# Reshaping a nanobody interface against a SWIM-type domain protein

The target, an Asgard group SWIM-type domain-containing protein (possibly a single domain of it): MSLPSKEVKMLEKEELTQSDIEYFRSKYGKRFVRALRAVEEGRVLEFLFRPSETTKWIVQGKRRAYLVIPGVFCTCRSFYHSVVMEREVQMCYHLLAQAIAEARNQQKRVESTDAERRDMSAELRRTD

The starting nanobody: EVQLVESGGGLVQPGGSLRLSCAASGFTFPLRNIAWFRQAPGKEREFVAESRVANFHDYGASVVGRFTMSRDDSKNTVYLQMNSLRAEDTAVYYCAARSIFSHSDSYDYWGQGTLVTVSS

Co-folded model of the target and the binder:
Amino acid sequence: MSLPSKEVKMLEKEELTQSDIEYFRSKYGKRFVRALRAVEEGRVLEFLFRPSETTKWIVQGKRRAYLVIPGVFCTCRSFYHSVVMEREVQMCYHLLAQAIAEARNQQKRVESTDAERRDMSAELRRTD
Amino acid sequence: EVQLVESGGGLVQPGGSLRLSCAASGFTFPLRNIAWFRQAPGKEREFVAESRVANFHDYGASVVGRFTMSRDDSKNTVYLQMNSLRAEDTAVYYCAARSIFSHSDSYDYWGQGTLVTVSS
Repeated sequence: MSLPSKEVKMLEKEELTQSDIEYFRSKYGKRFVRALRAVEEGRVLEFLFRPSETTKWIVQGKRRAYLVIPGVFCTCRSFYHSVVMEREVQMCYHLLAQAIAEARNQQKRVESTDAERRDMSAELRRTD
Repeated sequence: EVQLVESGGGLVQPGGSLRLSCAASGFTFPLRNIAWFRQAPGKEREFVAESRVANFHDYGASVVGRFTMSRDDSKNTVYLQMNSLRAEDTAVYYCAARSIFSHSDSYDYWGQGTLVTVSS
């Protein structure tokens, strides 16, 4: 589920060319457009927790935020249904947004504490 | 102990402005969406605005374009700038908190409210 190193290198360029954009739109479809918009809007967050120096990735959706484990997992329904159950796509747009943001260094960094990290873990376990 | 304390309410003329503050303590502020609700006498509580992580904000239809949210994580405070106030904006304004991961109907902490009166 991680981006190939070729694609990471394309994203790391200072500017994406028209042909770069066409490549990603062809391979990822609408998910690329949504992901790029999420990155440009500052919706991809990298939390750094101290003193452990653990990081966690969060993508802000329309109504709630989602935890993203790079290249592995997202807490969204699209990951569960389209990626895991139906296997229609390789990754949800949140995973793609995280990968784009990291490659382009466009994530918003938030510093926090390990106590807050434990609170985050507890919040994720709750069911409404 | 979790506390949400609203301030900045008062009496203002139509067309005027007020700035409300919601100061929070006792929880992990960056991991909470903070919302404003309001309730006028005899009416149901109405969603006003919400500040989300990464400074994303959402607004109720009745206030969009007139009210502006801002958030200062270093001070654990959310602000509501209310411009072009109307008589219909008269209400007690409450702040409320929910997890950034929860559904938008799941507010687990509420303040006591601050009164805003818009009158000639």

The site combines hydrophobic target residues (L45, F47, I58, M120, L124) with acidic ones on a target helix (E116, D119, E123) and a basic target loop (K62, R63, R64). Of the nanobody's binding loops, CDR1 meets the helix, CDR2 lies by target L45 and Q60, and CDR3 pairs with the backbone of target A65.

All structures and binding effects here come from computation, and none has been measured. Numbering is sequential along each chain, and residues not labelled as the target's belong to the nanobody. Each design modifies the current lead, initially the starting sequence, and is compared with it.

## L31->F/R32->F/R98->F

Predicted affinity falls sharply with L31->F/R32->F/R98->F. In the current lead, L31 rests against target F47, E116 and M120, R32 forms a salt bridge with target E123, and R98 hydrogen-bonds to the backbone of target R63. Phenylalanine cannot supply either polar interaction, a plausible cost, though the new complex cannot be modelled reliably.

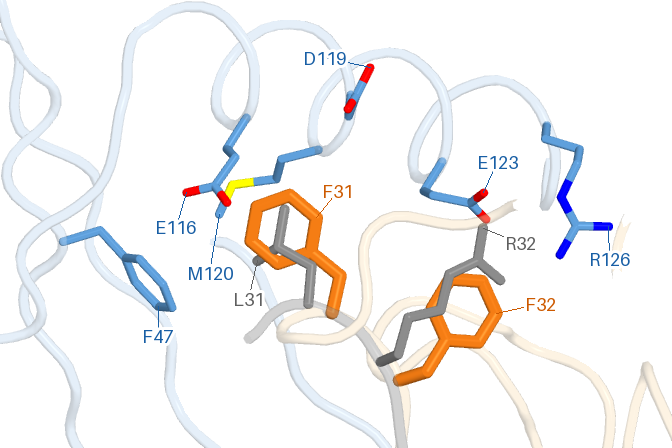
L31->F/R32->F near target F47, M120 and E123, with old side chains gray, new ones orange and target residues blue. The close-ups each come from a single predicted structure, whose polar contacts are dashed; only those that persist from model to model count as bonds in the text.

## T28->N/R52->H/I100->L

The predicted effect of T28->N/R52->H/I100->L is negative. N28 hydrogen-bonds to target E116 instead of target D119, while L100 preserves the backbone pairing. The shorter H52 loses arginine's bond to the backbone of target K62, and A54 and F56 lose packing, so a loosened CDR2 may be responsible.

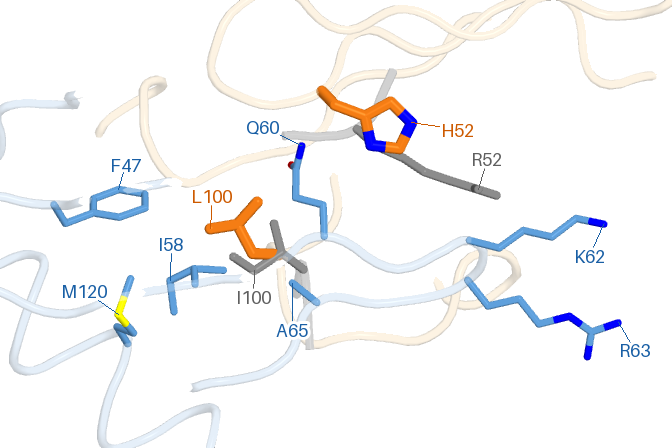
R52->H/I100->L near target Q60, K62 and A65.

## I100->H/F101->L/S106->P

I100->H/F101->L/S106->P is predicted to impair binding severely. In the current lead, I100 and F101 cover target I58 and A65, with F101 also reaching target Y66, M120 and L124; S106 has no steady partner. The variant's placement is uncertain, but polar histidine and smaller leucine may fit this hydrophobic surface poorly, and proline may distort CDR3.

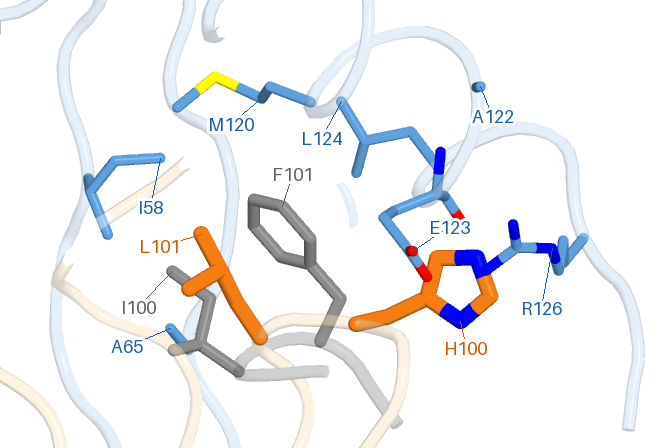
I100->H/F101->L laid onto the current lead's pose, near target I58, A65 and L124.

## L31->W/R52->Q/A54->L

With L31->W/R52->Q/A54->L, predicted affinity rises. The broad ring of W31 keeps leucine's partners, adds target F49 and D119, and hydrogen-bonds to the backbone of target E116. Q52 retains the bond to target K62 and adds one to target Q60, while removing a positive charge beside the basic loop. L54 extends alanine's contact with target L45 to target V110. Elsewhere, D58 gains salt bridges with target K62 and R63.

Fuller packing and better charge matching could both contribute. All three swaps carry forward into the current lead.

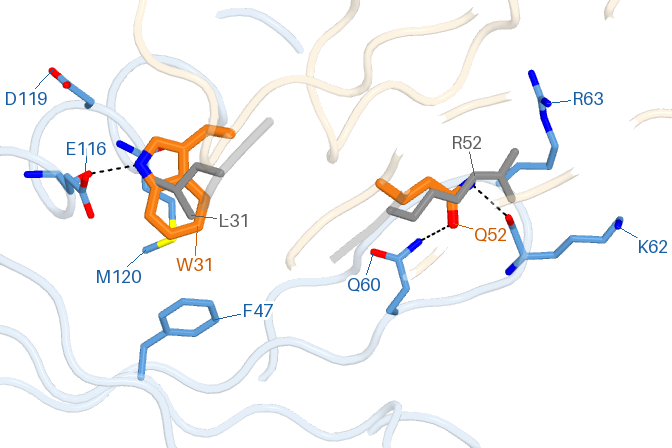
L31->W/R52->Q near target F47, Q60, K62 and E116.

## F101->V/H103->W/D105->Y

Predicted affinity drops steeply for F101->V/H103->W/D105->Y. Beforehand, H103 lies against target R77 and D105 grazes target R63. No dependable binding geometry emerges, but valine is probably too short to span target I58, M120 and L124 as F101 does.

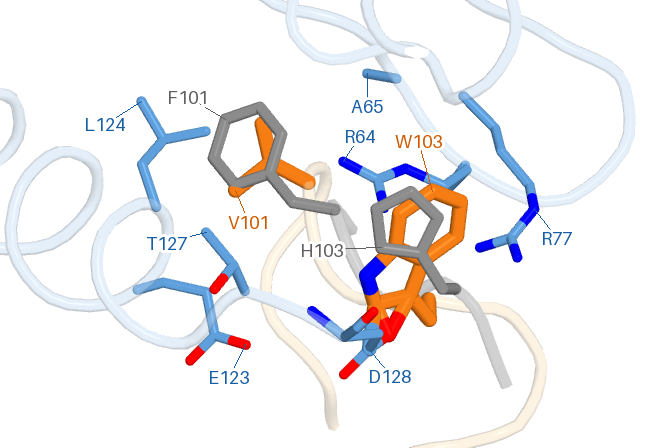
F101->V/H103->W near target A65, R77 and L124.

## W31->V/R98->V/S102->A

W31->V/R98->V/S102->A has a strongly negative predicted effect. V31 still touches target E116 and M120 but loses tryptophan's hydrogen bond and its aromatic partners, target F47 and F49. V98 trades the bond to target R63 for packing against target R64. A new backbone hydrogen bond from A102 to target R64 apparently cannot compensate.

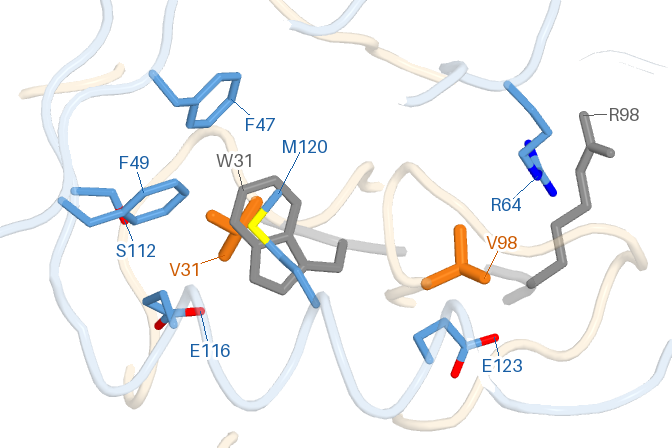
W31->V/R98->V near target F47, F49 and R64.

## S99->T/F101->R/S102->N

S99->T/F101->R/S102->N is predicted to impair binding greatly. S99 and S102 make only glancing contacts in the current lead, whereas F101 sits among hydrophobic side chains. Putting charged arginine there is a likely penalty, although the modelled complex is too uncertain to confirm it.

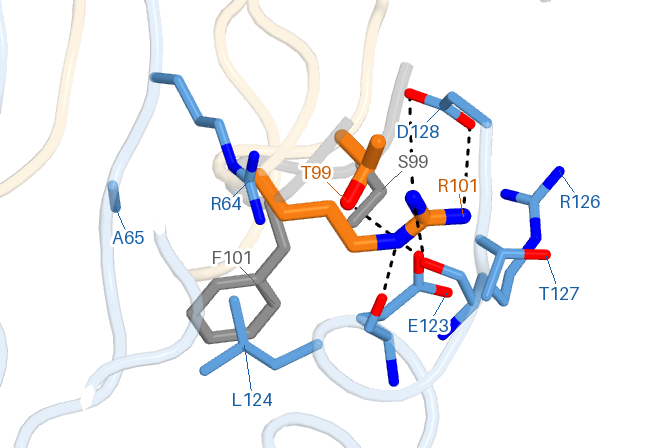
S99->T/F101->R near target A65, E123 and L124.

## I100->P/F101->V/S102->Y

A large fall in predicted affinity follows I100->P/F101->V/S102->Y. P100 keeps the backbone bond to target A65 but loses the packing there. V101 reaches only target E123 and L124, giving up target I58, A65 and M120, and Y102 merely brushes target R64, as serine did. W31 also loses its hydrogen bond, suggesting that the disturbance spreads beyond CDR3.

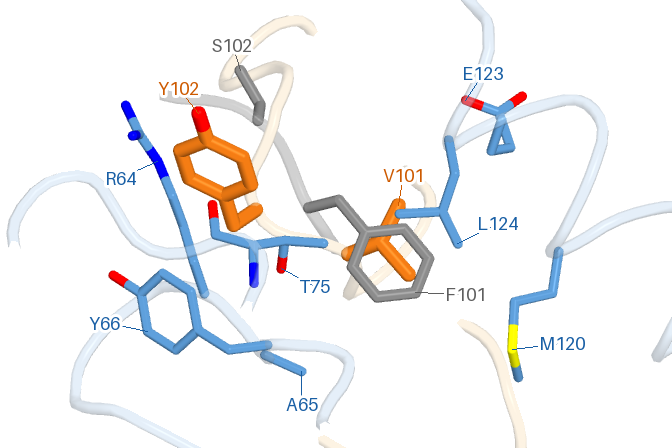
F101->V/S102->Y near target R64, M120 and L124.

## E50->K/R98->S/Y107->H

For E50->K/R98->S/Y107->H, the predicted effect is negative. K50 turns a faint contact with target R63 into a hydrogen bond to its backbone. However, S98 and H107 lose their predecessors' hydrogen bonds to that arginine, and D58 loses its salt bridge to it. The exchange seems to weaken the polar network overall.

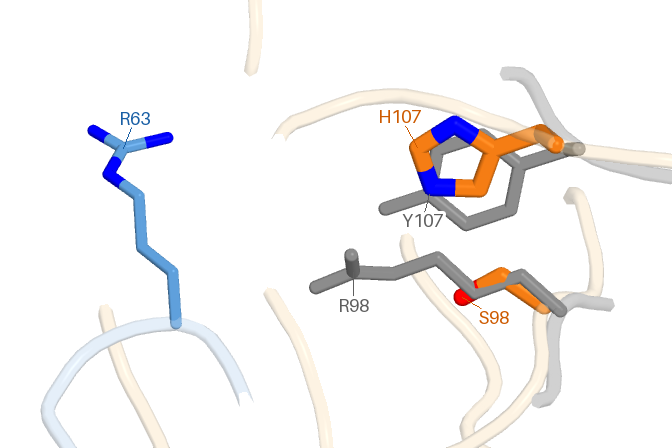
R98->S/Y107->H near target R63.

## L54->I/D58->Q/Y107->D

Predicted affinity falls sharply with L54->I/D58->Q/Y107->D. I54 keeps leucine's partners, target L45 and V110. Neutral Q58 forfeits the salt bridges to the basic loop. D107 gives up tyrosine's bond to target R63 and pairs with target R126, which loses its bridge to nanobody D108. R98 also releases target R63, so a weaker hold on that loop may explain the result.

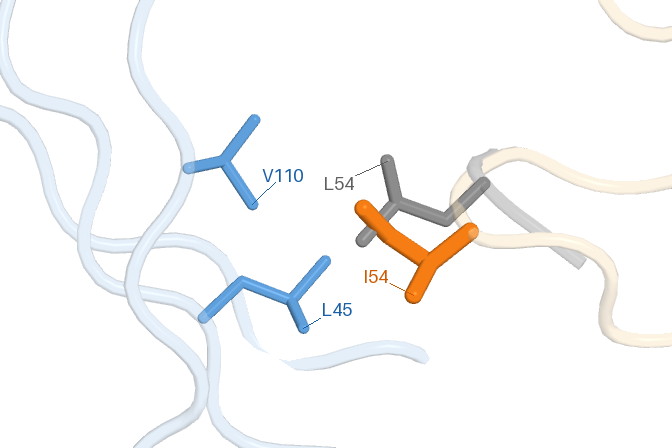
L54->I near target L45 and V110.

## Q52->N/I100->F/Y107->M

The predicted effect of Q52->N/I100->F/Y107->M is strongly negative. The shorter N52 still bonds to target Q60 but misses target K62. F100 contacts target I58 and A65 yet loses the backbone pairing, perhaps because its ring shifts CDR3. M107 lacks tyrosine's hydroxyl and loses the bond to target R63.

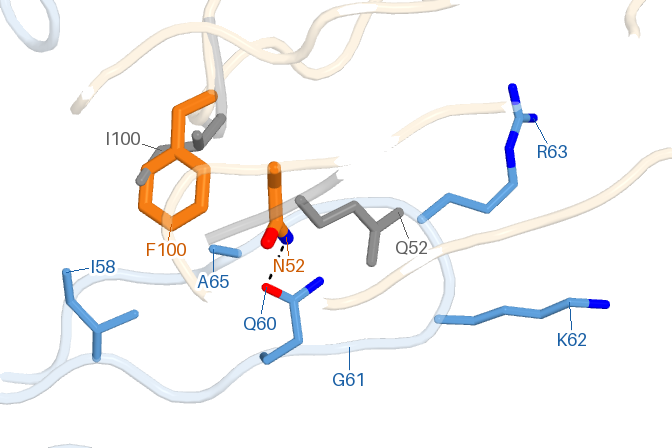
Q52->N/I100->F near target I58, Q60, K62 and A65.

## F56->K/D58->W/F101->Q

F56->K/D58->W/F101->Q is predicted to impair binding severely. These swaps remove the F56 ring from target G42, R43 and Q60, take away the charge behind D58's salt bridges, and make position 101 polar. Any of these could matter, and without a trustworthy structure the new contacts are unknown.

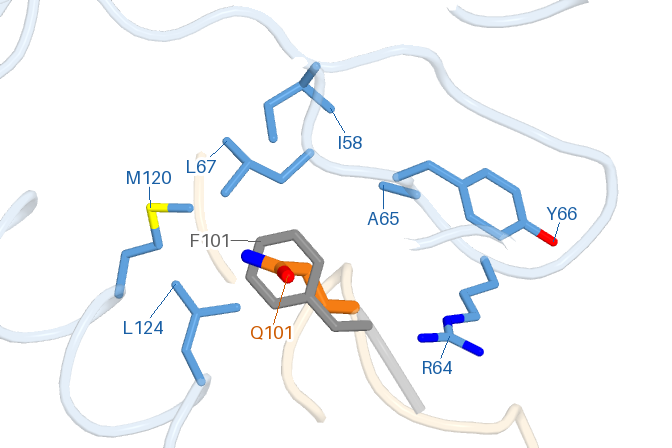
F101->Q near target I58, M120 and L124.

## W31->L/R32->S/N55->G

With W31->L/R32->S/N55->G, predicted affinity falls a long way. Returning to leucine gives up target F49 and D119 and the hydrogen bond to target E116, while S32 loses the salt bridge to target E123. Position 55 has no steady contact either way, so the likeliest cause is CDR1's reduced grip on the helix.

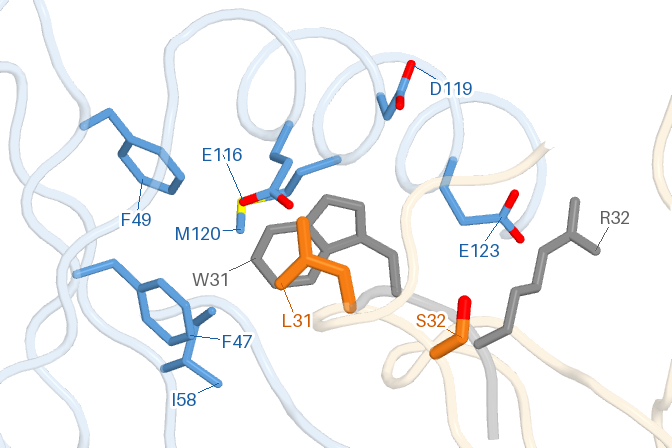
W31->L/R32->S near target F49, E116 and E123.

## Q52->G/F56->Y/H103->E

Q52->G/F56->Y/H103->E lowers predicted affinity. G52 has no side chain to bond with target Q60 and K62, Y56 loses contact with target G42, and D58's salt bridges disappear. E103 exchanges packing against target R77 for a salt bridge with target R64, which appears insufficient to offset the CDR2 losses.

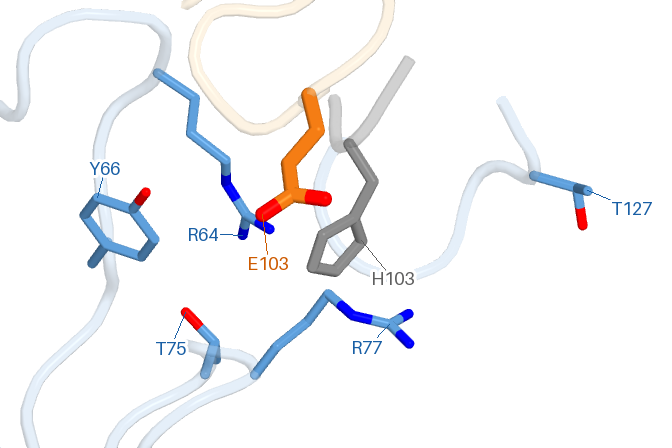
H103->E near target R64 and R77.

## P30->I/H103->D/S104->R

P30->I/H103->D/S104->R is predicted to improve binding. I30 settles against target E116, which proline only skimmed. Elsewhere, T28 gains contact with target E116, W31 reaches target I58, and S99 hydrogen-bonds to the backbone of target E123.

The charged swaps' contacts do not explain the gain. D103 leaves target R77 and sits near acidic target D128, while R104, replacing an unengaged serine, approaches basic target R63. D58's salt bridges and Y107's hydrogen bond also vanish. Closer CDR1 packing may outweigh these costs. This design becomes the current lead.

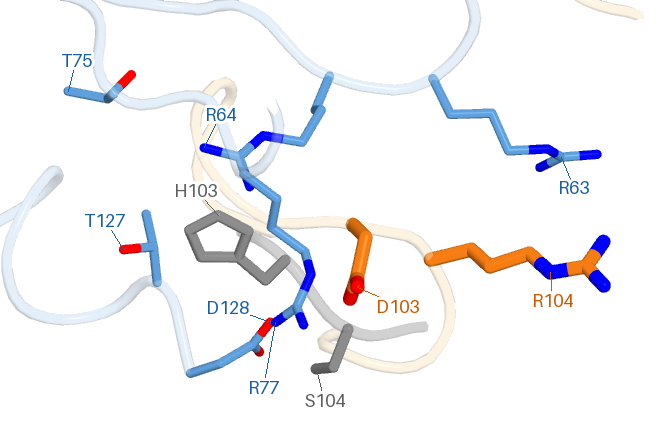
H103->D/S104->R near target R63, R77 and D128.

## W31->L/Q52->A/V53->P

Predicted affinity falls with W31->L/Q52->A/V53->P. L31 retains only target D119 and M120 from tryptophan's broad footprint. A52 cannot make glutamine's hydrogen bonds, and P53 loses valine's contacts with target L45 and Q60. Both CDR1 and CDR2 appear to fit less closely.

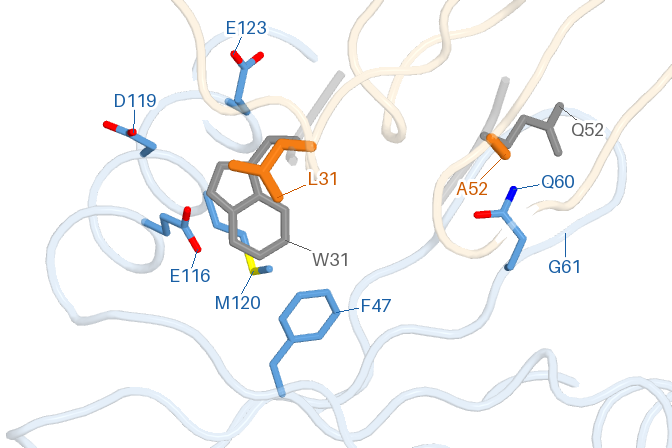
W31->L/Q52->A near target F47, Q60 and M120.

## The resulting nanobody

The best design combines L31->W/R52->Q/A54->L with P30->I/H103->D/S104->R. Its predicted binding is far better than the starting nanobody's, and its interface is modelled with confidence.

Its sequence: EVQLVESGGGLVQPGGSLRLSCAASGFTFIWRNIAWFRQAPGKEREFVAESQVLNFHDYGASVVGRFTMSRDDSKNTVYLQMNSLRAEDTAVYYCAARSIFSDRDSYDYWGQGTLVTVSS

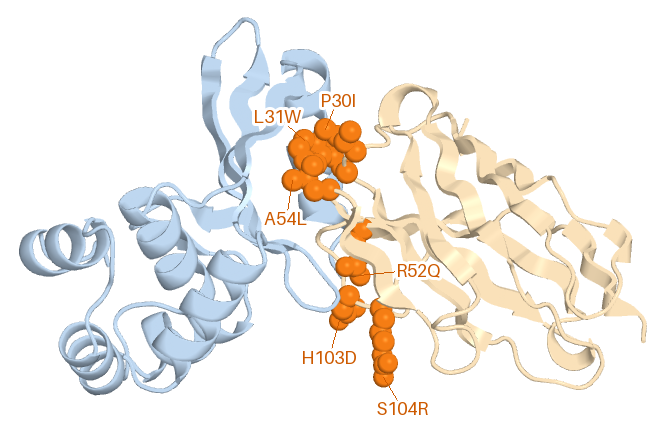
The final complex, with the target pale blue, the nanobody pale orange and side chains that differ from the start as orange spheres.

## What this target wants from a binder

Because swaps always come in groups, preferences at single positions are inferences. The predictions favor large aromatic anchors: W31 across target F47, F49 and the helix, and F101 against target I58, M120 and L124. Every design that shrinks W31 fares worse, and every design that replaces F101, whether with an aliphatic, polar or charged residue, fares far worse.

Around these anchors, the predictions favor hydrophobic packing from I30, V53, L54 and F56, with I100 maintaining the backbone pairing to target A65. The favored polar side chains have enough reach to meet their partners: neutral Q52 for target Q60 and K62, positive R32 for target E123, and R98 for the backbone of target R63.

The changes to avoid are those that reduce the anchors or strip away these polar links. Charge pairing alone is a poor guide, since new salt bridges appear in designs with lower predicted affinity, and the best design tolerates like charges near D103 and R104.